The surface this nanobody covers on its target, a DUF4354 family protein from Pseudomonas aeruginosa, is built mostly of beta strands. It offers exposed backbone for hydrogen bonding, small hydrophobic patches and several acidic side chains.

The target sequence: PPAISRFFTLLPLGISHPLSVFARQGDKGSVSVGDKHFRTQAFKVRLVNAAKSEISLKNSCLVAQSAAGQSFRLDTVDEELTADTLKPGASVEGDAIFASEDDAVYGASLVRLSDRCK

The starting nanobody: QVQLVETGGGLVQAGGSLRLSCAASGRKLRSMLIAWFRQAPGTEREFVALISLSRVEDYADSVKGRFVISRDNDKNMAYLQMNSLKSEDTAIYYCGAVQKVGYDPEDFLELIDYWGQGTQVTVSS

Structure prediction before any mutation:
Amino acid sequence: PPAISRFFTLLPLGISHPLSVFARQGDKGSVSVGDKHFRTQAFKVRLVNAAKSEISLKNSCLVAQSAAGQSFRLDTVDEELTADTLKPGASVEGDAIFASEDDAVYGASLVRLSDRCK
Amino acid sequence: QVQLVETGGGLVQAGGSLRLSCAASGRKLRSMLIAWFRQAPGTEREFVALISLSRVEDYADSVKGRFVISRDNDKNMAYLQMNSLKSEDTAIYYCGAVQKVGYDPEDFLELIDYWGQGTQVTVSS
Repeated sequence: PPAISRFFTLLPLGISHPLSVFARQGDKGSVSVGDKHFRTQAFKVRLVNAAKSEISLKNSCLVAQSAAGQSFRLDTVDEELTADTLKPGASVEGDAIFASEDDAVYGASLVRLSDRCK
Repeated sequence: QVQLVETGGGLVQAGGSLRLSCAASGRKLRSMLIAWFRQAPGTEREFVALISLSRVEDYADSVKGRFVISRDNDKNMAYLQMNSLKSEDTAIYYCGAVQKVGYDPEDFLELIDYWGQGTQVTVSS
């Protein structure tokens, strides 16, 4: 079943603005890297800026989580999801691909945007 | 039209260090998984290290603890810091980028969409 999540970020002035993250599960897969084997889970993600002001995405990253709270590494995203900003009323969408060394990533059901990105 | 260009190779004595750079153009590195491979004469291209978008690193056992991969998405650069170099590290080093990780159980090498030209690293005793 697709995962949909929504969160609000408080700005330094205490203002909440609605950036919506919609996600649904896509294809499962796997890949071998050297002598290691990783499982992959795609999500179709849509980011929607419902605010009246432009939102910066430059320091944000997508995080997928299981119901138990485990997070998974993000391996690739479609280029549309790398926009530096999102204008008022605009949306972008594309695939985000997460991975784990075991099959735990297949239990990922929530995608959110984090501002704790390097 | 993505281009990757490696720099920083050269001749170094065993025990020394080198830092390789991979400059990307044509596409933002922050959408792609970045990896380093190497190839010595008469051998297959061998996985060295990767770094995911979430900055999770993975290394071949032969370089773990000695090499450090990193990326600077603002500069569209990736790096491989090579320390405690050994003669068996002598190879051509290639930067590779994966635009979209596959859903097929095939080898990661086959998923690399873009390769650099390579830069020679030679470790002398």

We number each chain sequentially, without an antibody numbering scheme. All the structures and binding effects here come from a prediction model, not from laboratory tests.

## Step 1: Position 28

We begin with Lys28→Tyr in the binder's CDR1, and predicted binding is much weaker. The lysine donates a hydrogen bond to the backbone of target Thr82; with tyrosine, the model cannot place the binder reliably. A bulky, neutral ring may suit this acidic neighborhood poorly.

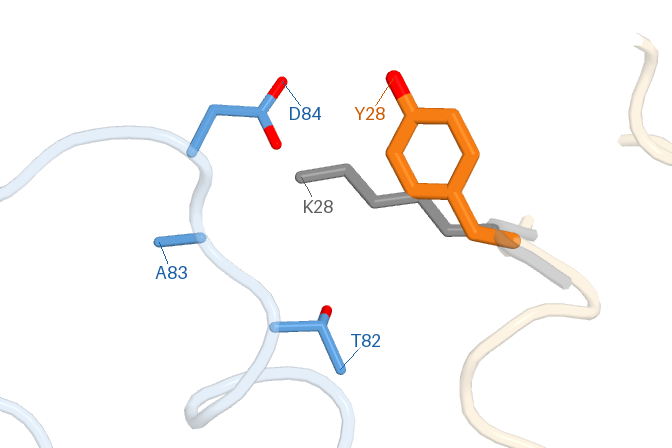
Lys28→Tyr near target Thr82 and Asp84, with the old side chain gray, the new one orange and target residues blue. Throughout, dashed lines are the polar contacts of just the one model drawn; the discussion ignores those that don't recur across predictions.

## Step 2: Positions 28, 30 and 53

Lys28→Val + Arg30→Asp + Leu53→Asp is strongly disfavored by the calculation, leaving no dependable pose. Binder Arg30 forms a salt bridge with target Asp84, which aspartate would presumably repel. CDR2's Leu53 rests against target Leu74 through Val77, where burying a charge could be costly. We cannot apportion the blame.

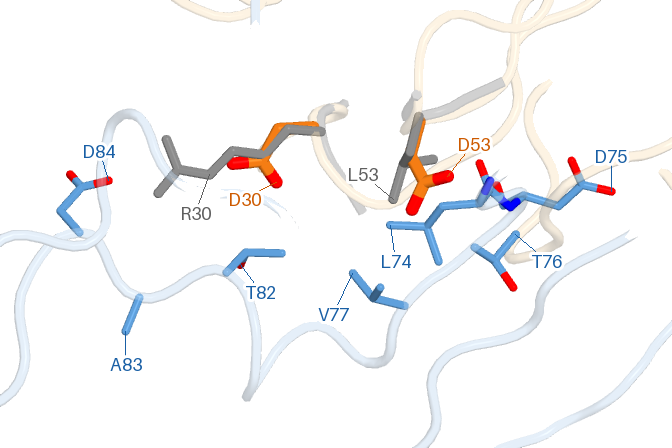
Arg30→Asp and Leu53→Asp, overlaid on the earlier pose, near target Leu74 to Val77 and Asp84.

## Step 3: Position 33

With Leu33→Gly, predicted binding falls sharply. This CDR1 leucine lies against target Asp75, and without it the docking becomes uncertain. Glycine probably leaves a gap and loosens the binder's backbone.

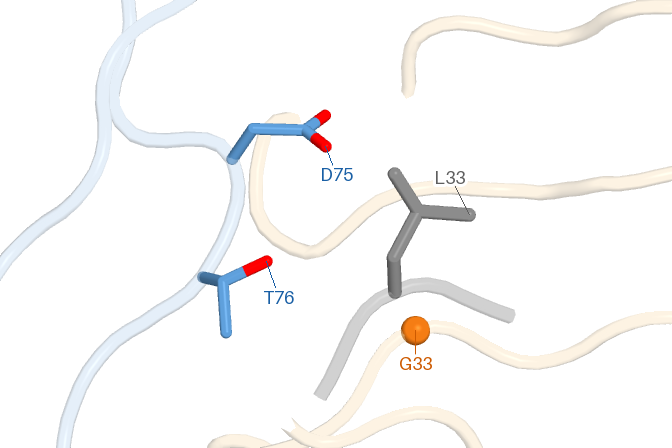
Leu33→Gly beside target Asp75 and Thr76.

## Step 4: Positions 53, 54 and 108

Next comes Leu53→Tyr + Ser54→Thr + Phe108→Ser, which the calculation heavily disfavors. Binder residues 53 and 54 hydrogen-bond to the backbone of target Leu74, while CDR3's Phe108 covers target Val31 and Val33. No convincing complex emerges, perhaps through crowding at the first site, lost hydrophobic cover at the second, or both.

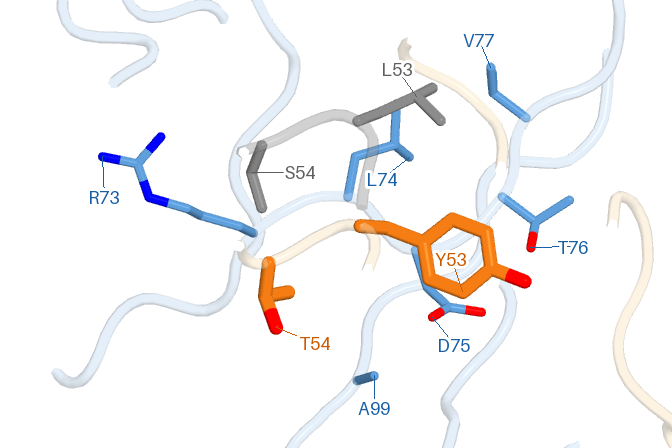
Leu53→Tyr and Ser54→Thr along target Arg73 to Val77.

## Step 5: Positions 33, 100 and 111

Leu33→Met + Lys100→His + Leu111→Thr gives much weaker predicted binding and no trustworthy pose. CDR3's Lys100 pairs with target Asp78 and Asp95, a job that a shorter, mostly neutral histidine is unlikely to do. The two leucines' packing against target Asp75 and Val31 is also at stake, so the cause stays open.

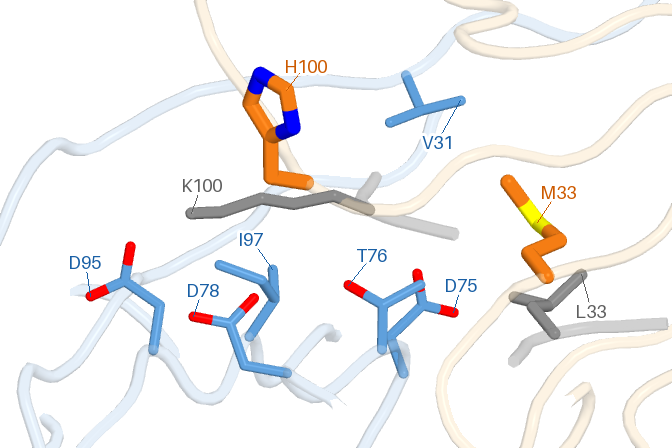
Lys100→His and Leu33→Met near target Asp75, Asp78 and Asp95.

## Step 6: Position 54

Ser54→Tyr, on its own, is strongly disfavored by the calculation. The tyrosine reaches target Cys61 and Cys117, but serine's hydrogen bonds to the target Leu74 backbone disappear, as do those from binder Ser52 and Leu53. The ring seems to pry CDR2 off the strand, and a few new contacts elsewhere do not compensate.

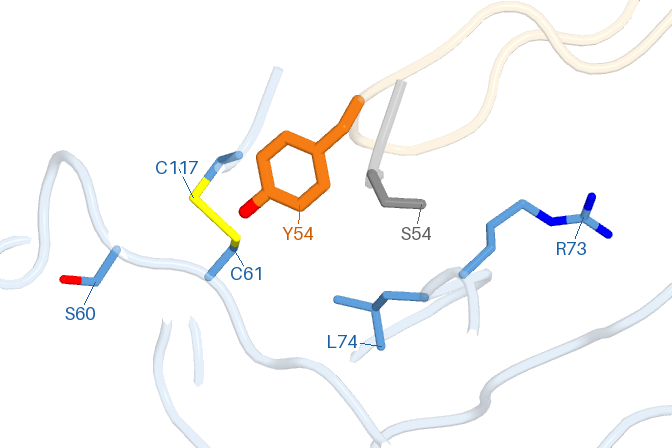
Ser54→Tyr among target Cys61, Leu74 and Cys117.

## Step 7: Position 53

For Leu53→Val, predicted binding is much stronger, and this variant becomes the current lead. Valine keeps the backbone hydrogen bond to target Leu74 and the packing along Leu74 through Val77. A few contacts elsewhere vanish, including binder Lys28's hydrogen bond, so contacts alone do not explain the gain. Possibly a compact, beta-branched residue better supports the strand-like backbone.

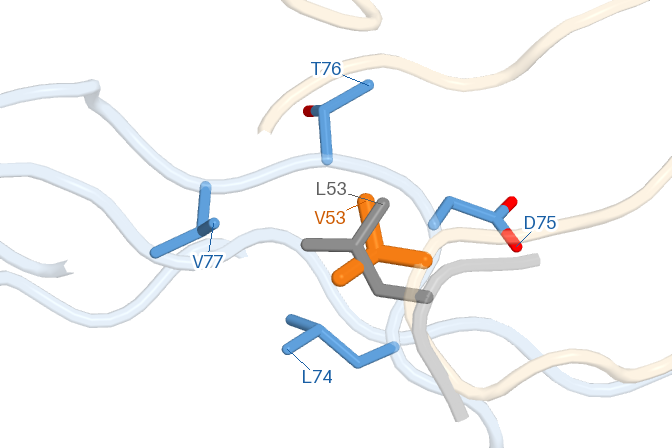
Leu53→Val against target Leu74 to Val77.

## Step 8: Positions 50, 54 and 111

The calculation rates Leu50→Phe + Ser54→Tyr + Leu111→Phe far below the current lead and settles on no clear pose. Binder Leu50 grazes target Val33, and binder Leu111 meets target Val31; rings might crowd either. Tyrosine at 54 already hurts alone, so we learn little about the phenylalanines.

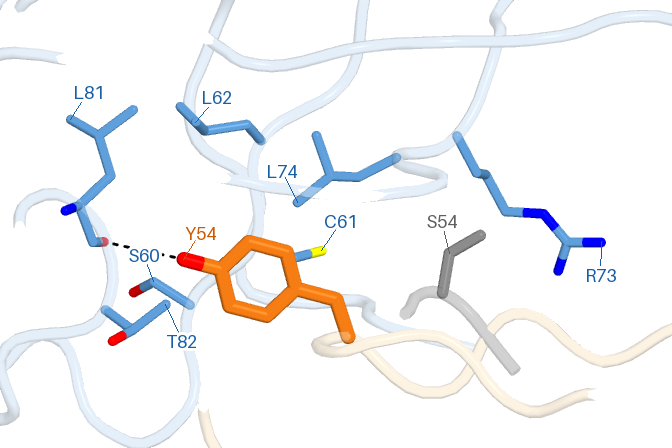
Ser54→Tyr near target Cys61, Arg73 and Leu74.

## Step 9: Positions 31, 54 and 105

Ser31→Lys + Ser54→Thr + Pro105→Asp weakens predicted binding greatly. The binder's two serines hydrogen-bond to the backbone of target Val77 and Leu74, respectively, while its proline only brushes target Ser30. The variant cannot be docked with confidence; larger side chains may obstruct those close approaches, though no replacement is isolated.

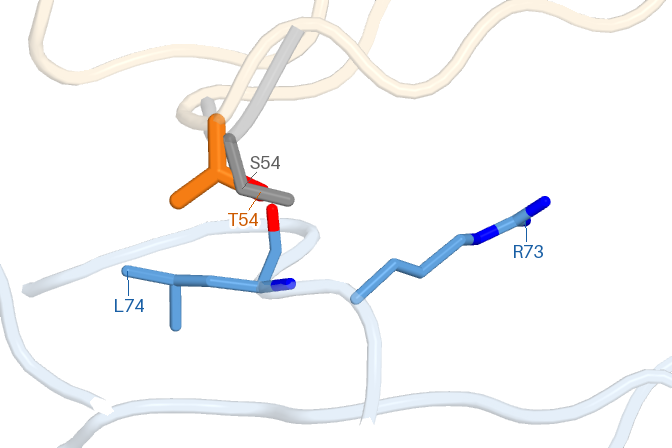
Ser54→Thr, overlaid on the earlier pose, beside target Arg73 and Leu74.

## Step 10: Positions 58, 59 and 105

Under Asp58→Gly + Tyr59→Phe + Pro105→Lys, predicted binding again drops steeply. Binder Asp58's salt bridge to target Lys36 goes, position 59 loses its faint contact there, and the new lysine merely skims target Ser30. Binder Val53 also loses its backbone bond to target Leu74. These losses plausibly outweigh a new hydrogen bond from binder Gly102 to target Thr40.

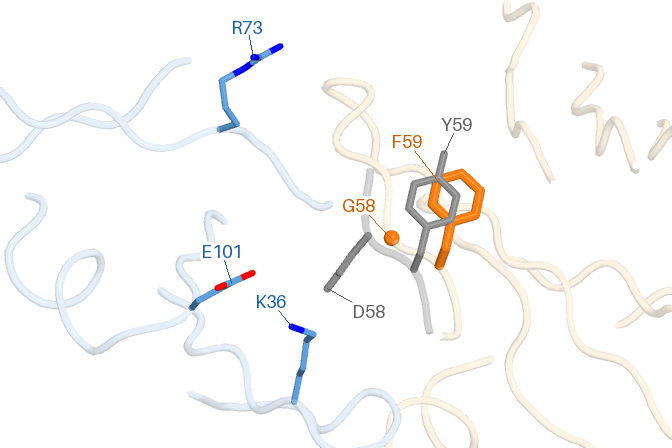
Asp58→Gly and Tyr59→Phe near target Lys36, Arg73 and Glu101.

## Step 11: Position 99

Gln99→Pro leaves predicted binding essentially unchanged and is not carried forward. This CDR3 glutamine has only a glancing contact with target Thr76; proline keeps that and also grazes target Val77. Apparently little depends on this side chain.

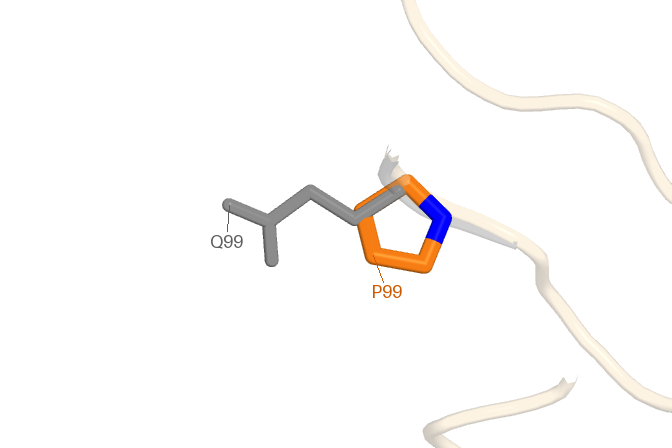
Gln99→Pro, with no target residue close enough to be drawn.

## Step 12: Position 98

Next door, Val98→Asn is strongly disfavored by the calculation, and the pose becomes unreliable. The valine hardly meets target Thr76, so direct contacts do not account for this. It may instead support the base of CDR3 from within the binder.

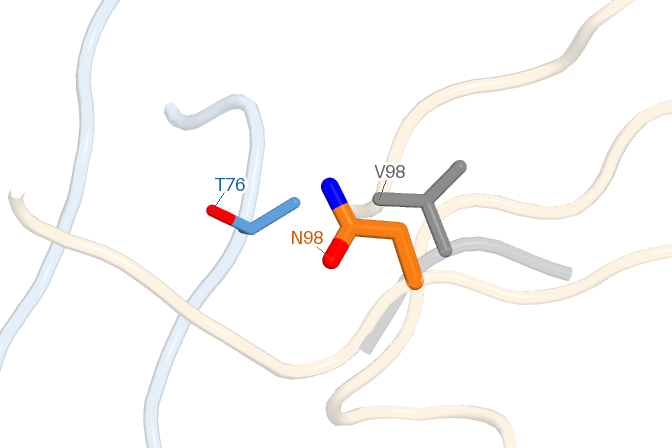
Val98→Asn near target Thr76.

## Step 13: Positions 31, 54 and 103

Predicted binding is far weaker with Ser31→Asn + Ser54→Asp + Tyr103→Phe, which yields no credible arrangement. Binder Tyr103 only skirts target Lys28 through Ser30. The serines, held against target Val77 and Leu74, are likelier suspects, although this combination cannot prove it.

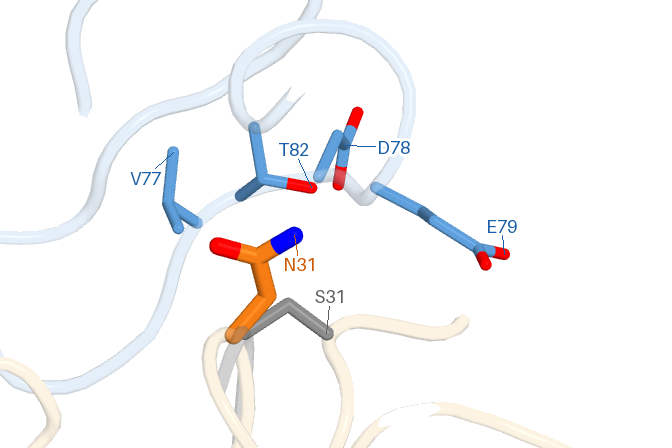
Ser31→Asn, overlaid on the earlier pose, near target Val77, Asp78 and Glu79.

## Step 14: Positions 30, 98 and 108

Arg30→Glu + Val98→Tyr + Phe108→Tyr is also heavily disfavored by the calculation, with no well-defined complex. Glutamate would face target Asp84 with a like charge, binder position 98 gains considerable bulk, and position 108 brings a hydroxyl toward target Val31 and Val33. Any of these could contribute.

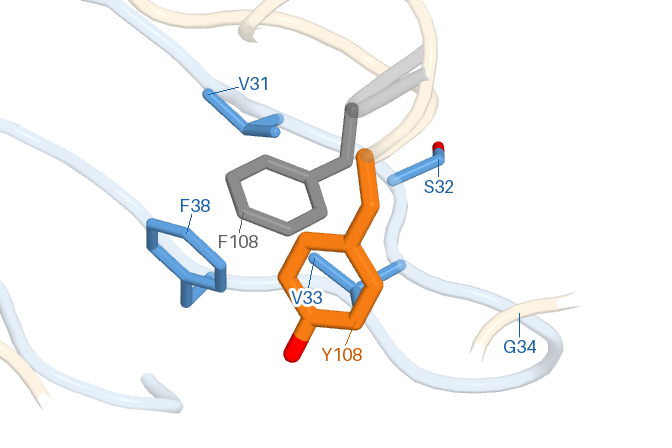
Phe108→Tyr, overlaid on the earlier pose, beside target Val31 to Gly34 and Phe38.

## Step 15: Positions 30, 105 and 108

With Arg30→Lys + Pro105→Gly + Phe108→Leu, predicted binding is stronger, and all three pass into the current lead. Lysine preserves arginine's hydrogen bond to target Thr82 and salt bridge to target Asp84. Leucine gives up target Val31 but retains Val33 and the backbone bond to Ser32. Glycine, flexible and carrying the amide hydrogen that proline lacks, forms a new backbone bond with target Ser30. That is an appealing explanation, but the replacements share the credit.

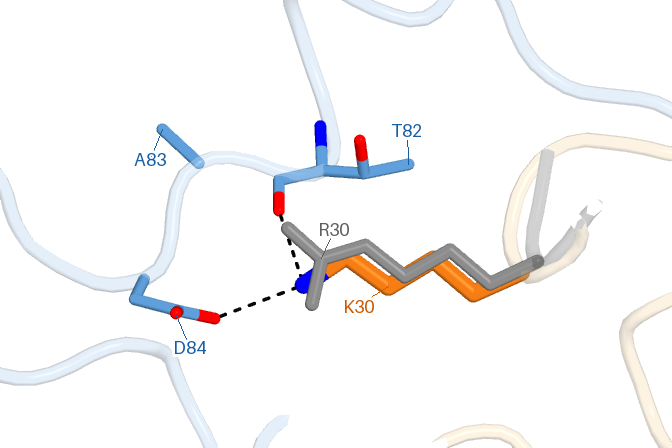
Arg30→Lys beside target Thr82, Ala83 and Asp84.

## Step 16: Position 27

Arg27→Ser makes no appreciable difference to predicted binding, so the current lead stands. The CDR1 arginine's salt bridge to target Glu79 is lost, and serine finds no lasting partner. That ion pair evidently contributes little, perhaps because water competes for it.

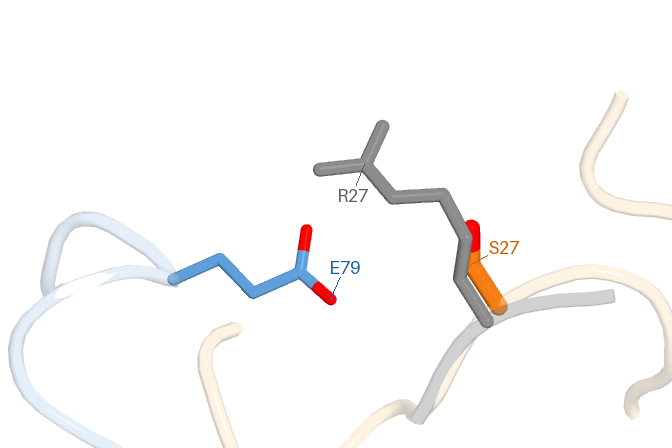
Arg27→Ser near target Glu79.

## What the predictions favor

The best design overall carries Arg30→Lys + Leu53→Val + Pro105→Gly + Phe108→Leu. Its modelled interface is confident, and its predicted binding is much stronger than at the start.

Its sequence: QVQLVETGGGLVQAGGSLRLSCAASGRKLKSMLIAWFRQAPGTEREFVALISVSRVEDYADSVKGRFVISRDNDKNMAYLQMNSLKSEDTAIYYCGAVQKVGYDGEDLLELIDYWGQGTQVTVSS

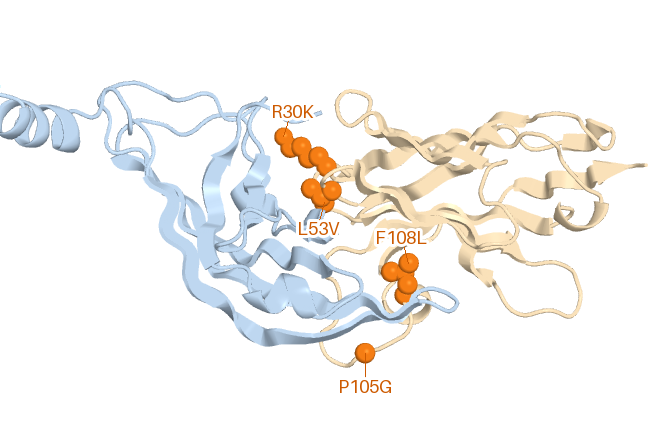
The final complex, with the target pale blue, the binder pale orange and side chains that differ from the start as orange spheres.

Above all, the predictions favor close backbone pairing with two target strands. Binder Ser31, Ser52, Val53 and Ser54 hold target Leu74 and Val77, with compact side chains. Binder Gly105, Glu106 and Leu108 pair with target Ser30 and Ser32.

Around these, the favored design puts hydrophobic binder residues at 47, 50, 108 and 111 over target Val31 and Val33, and leucine at 33 against target Asp75. Its charges are complementary: binder Lys28 and Lys30 face target Asp84, binder Lys100 faces target Asp78 and Asp95, and binder Asp58 faces target Lys36. Binder positions 27 and 99 each tolerate the replacement tried.

The clearest things to avoid in the binder are tyrosine at 28 or 54, glycine at 33 and asparagine at 98. Acids at 30 or 53 also look unpromising, though that evidence comes only from combined replacements.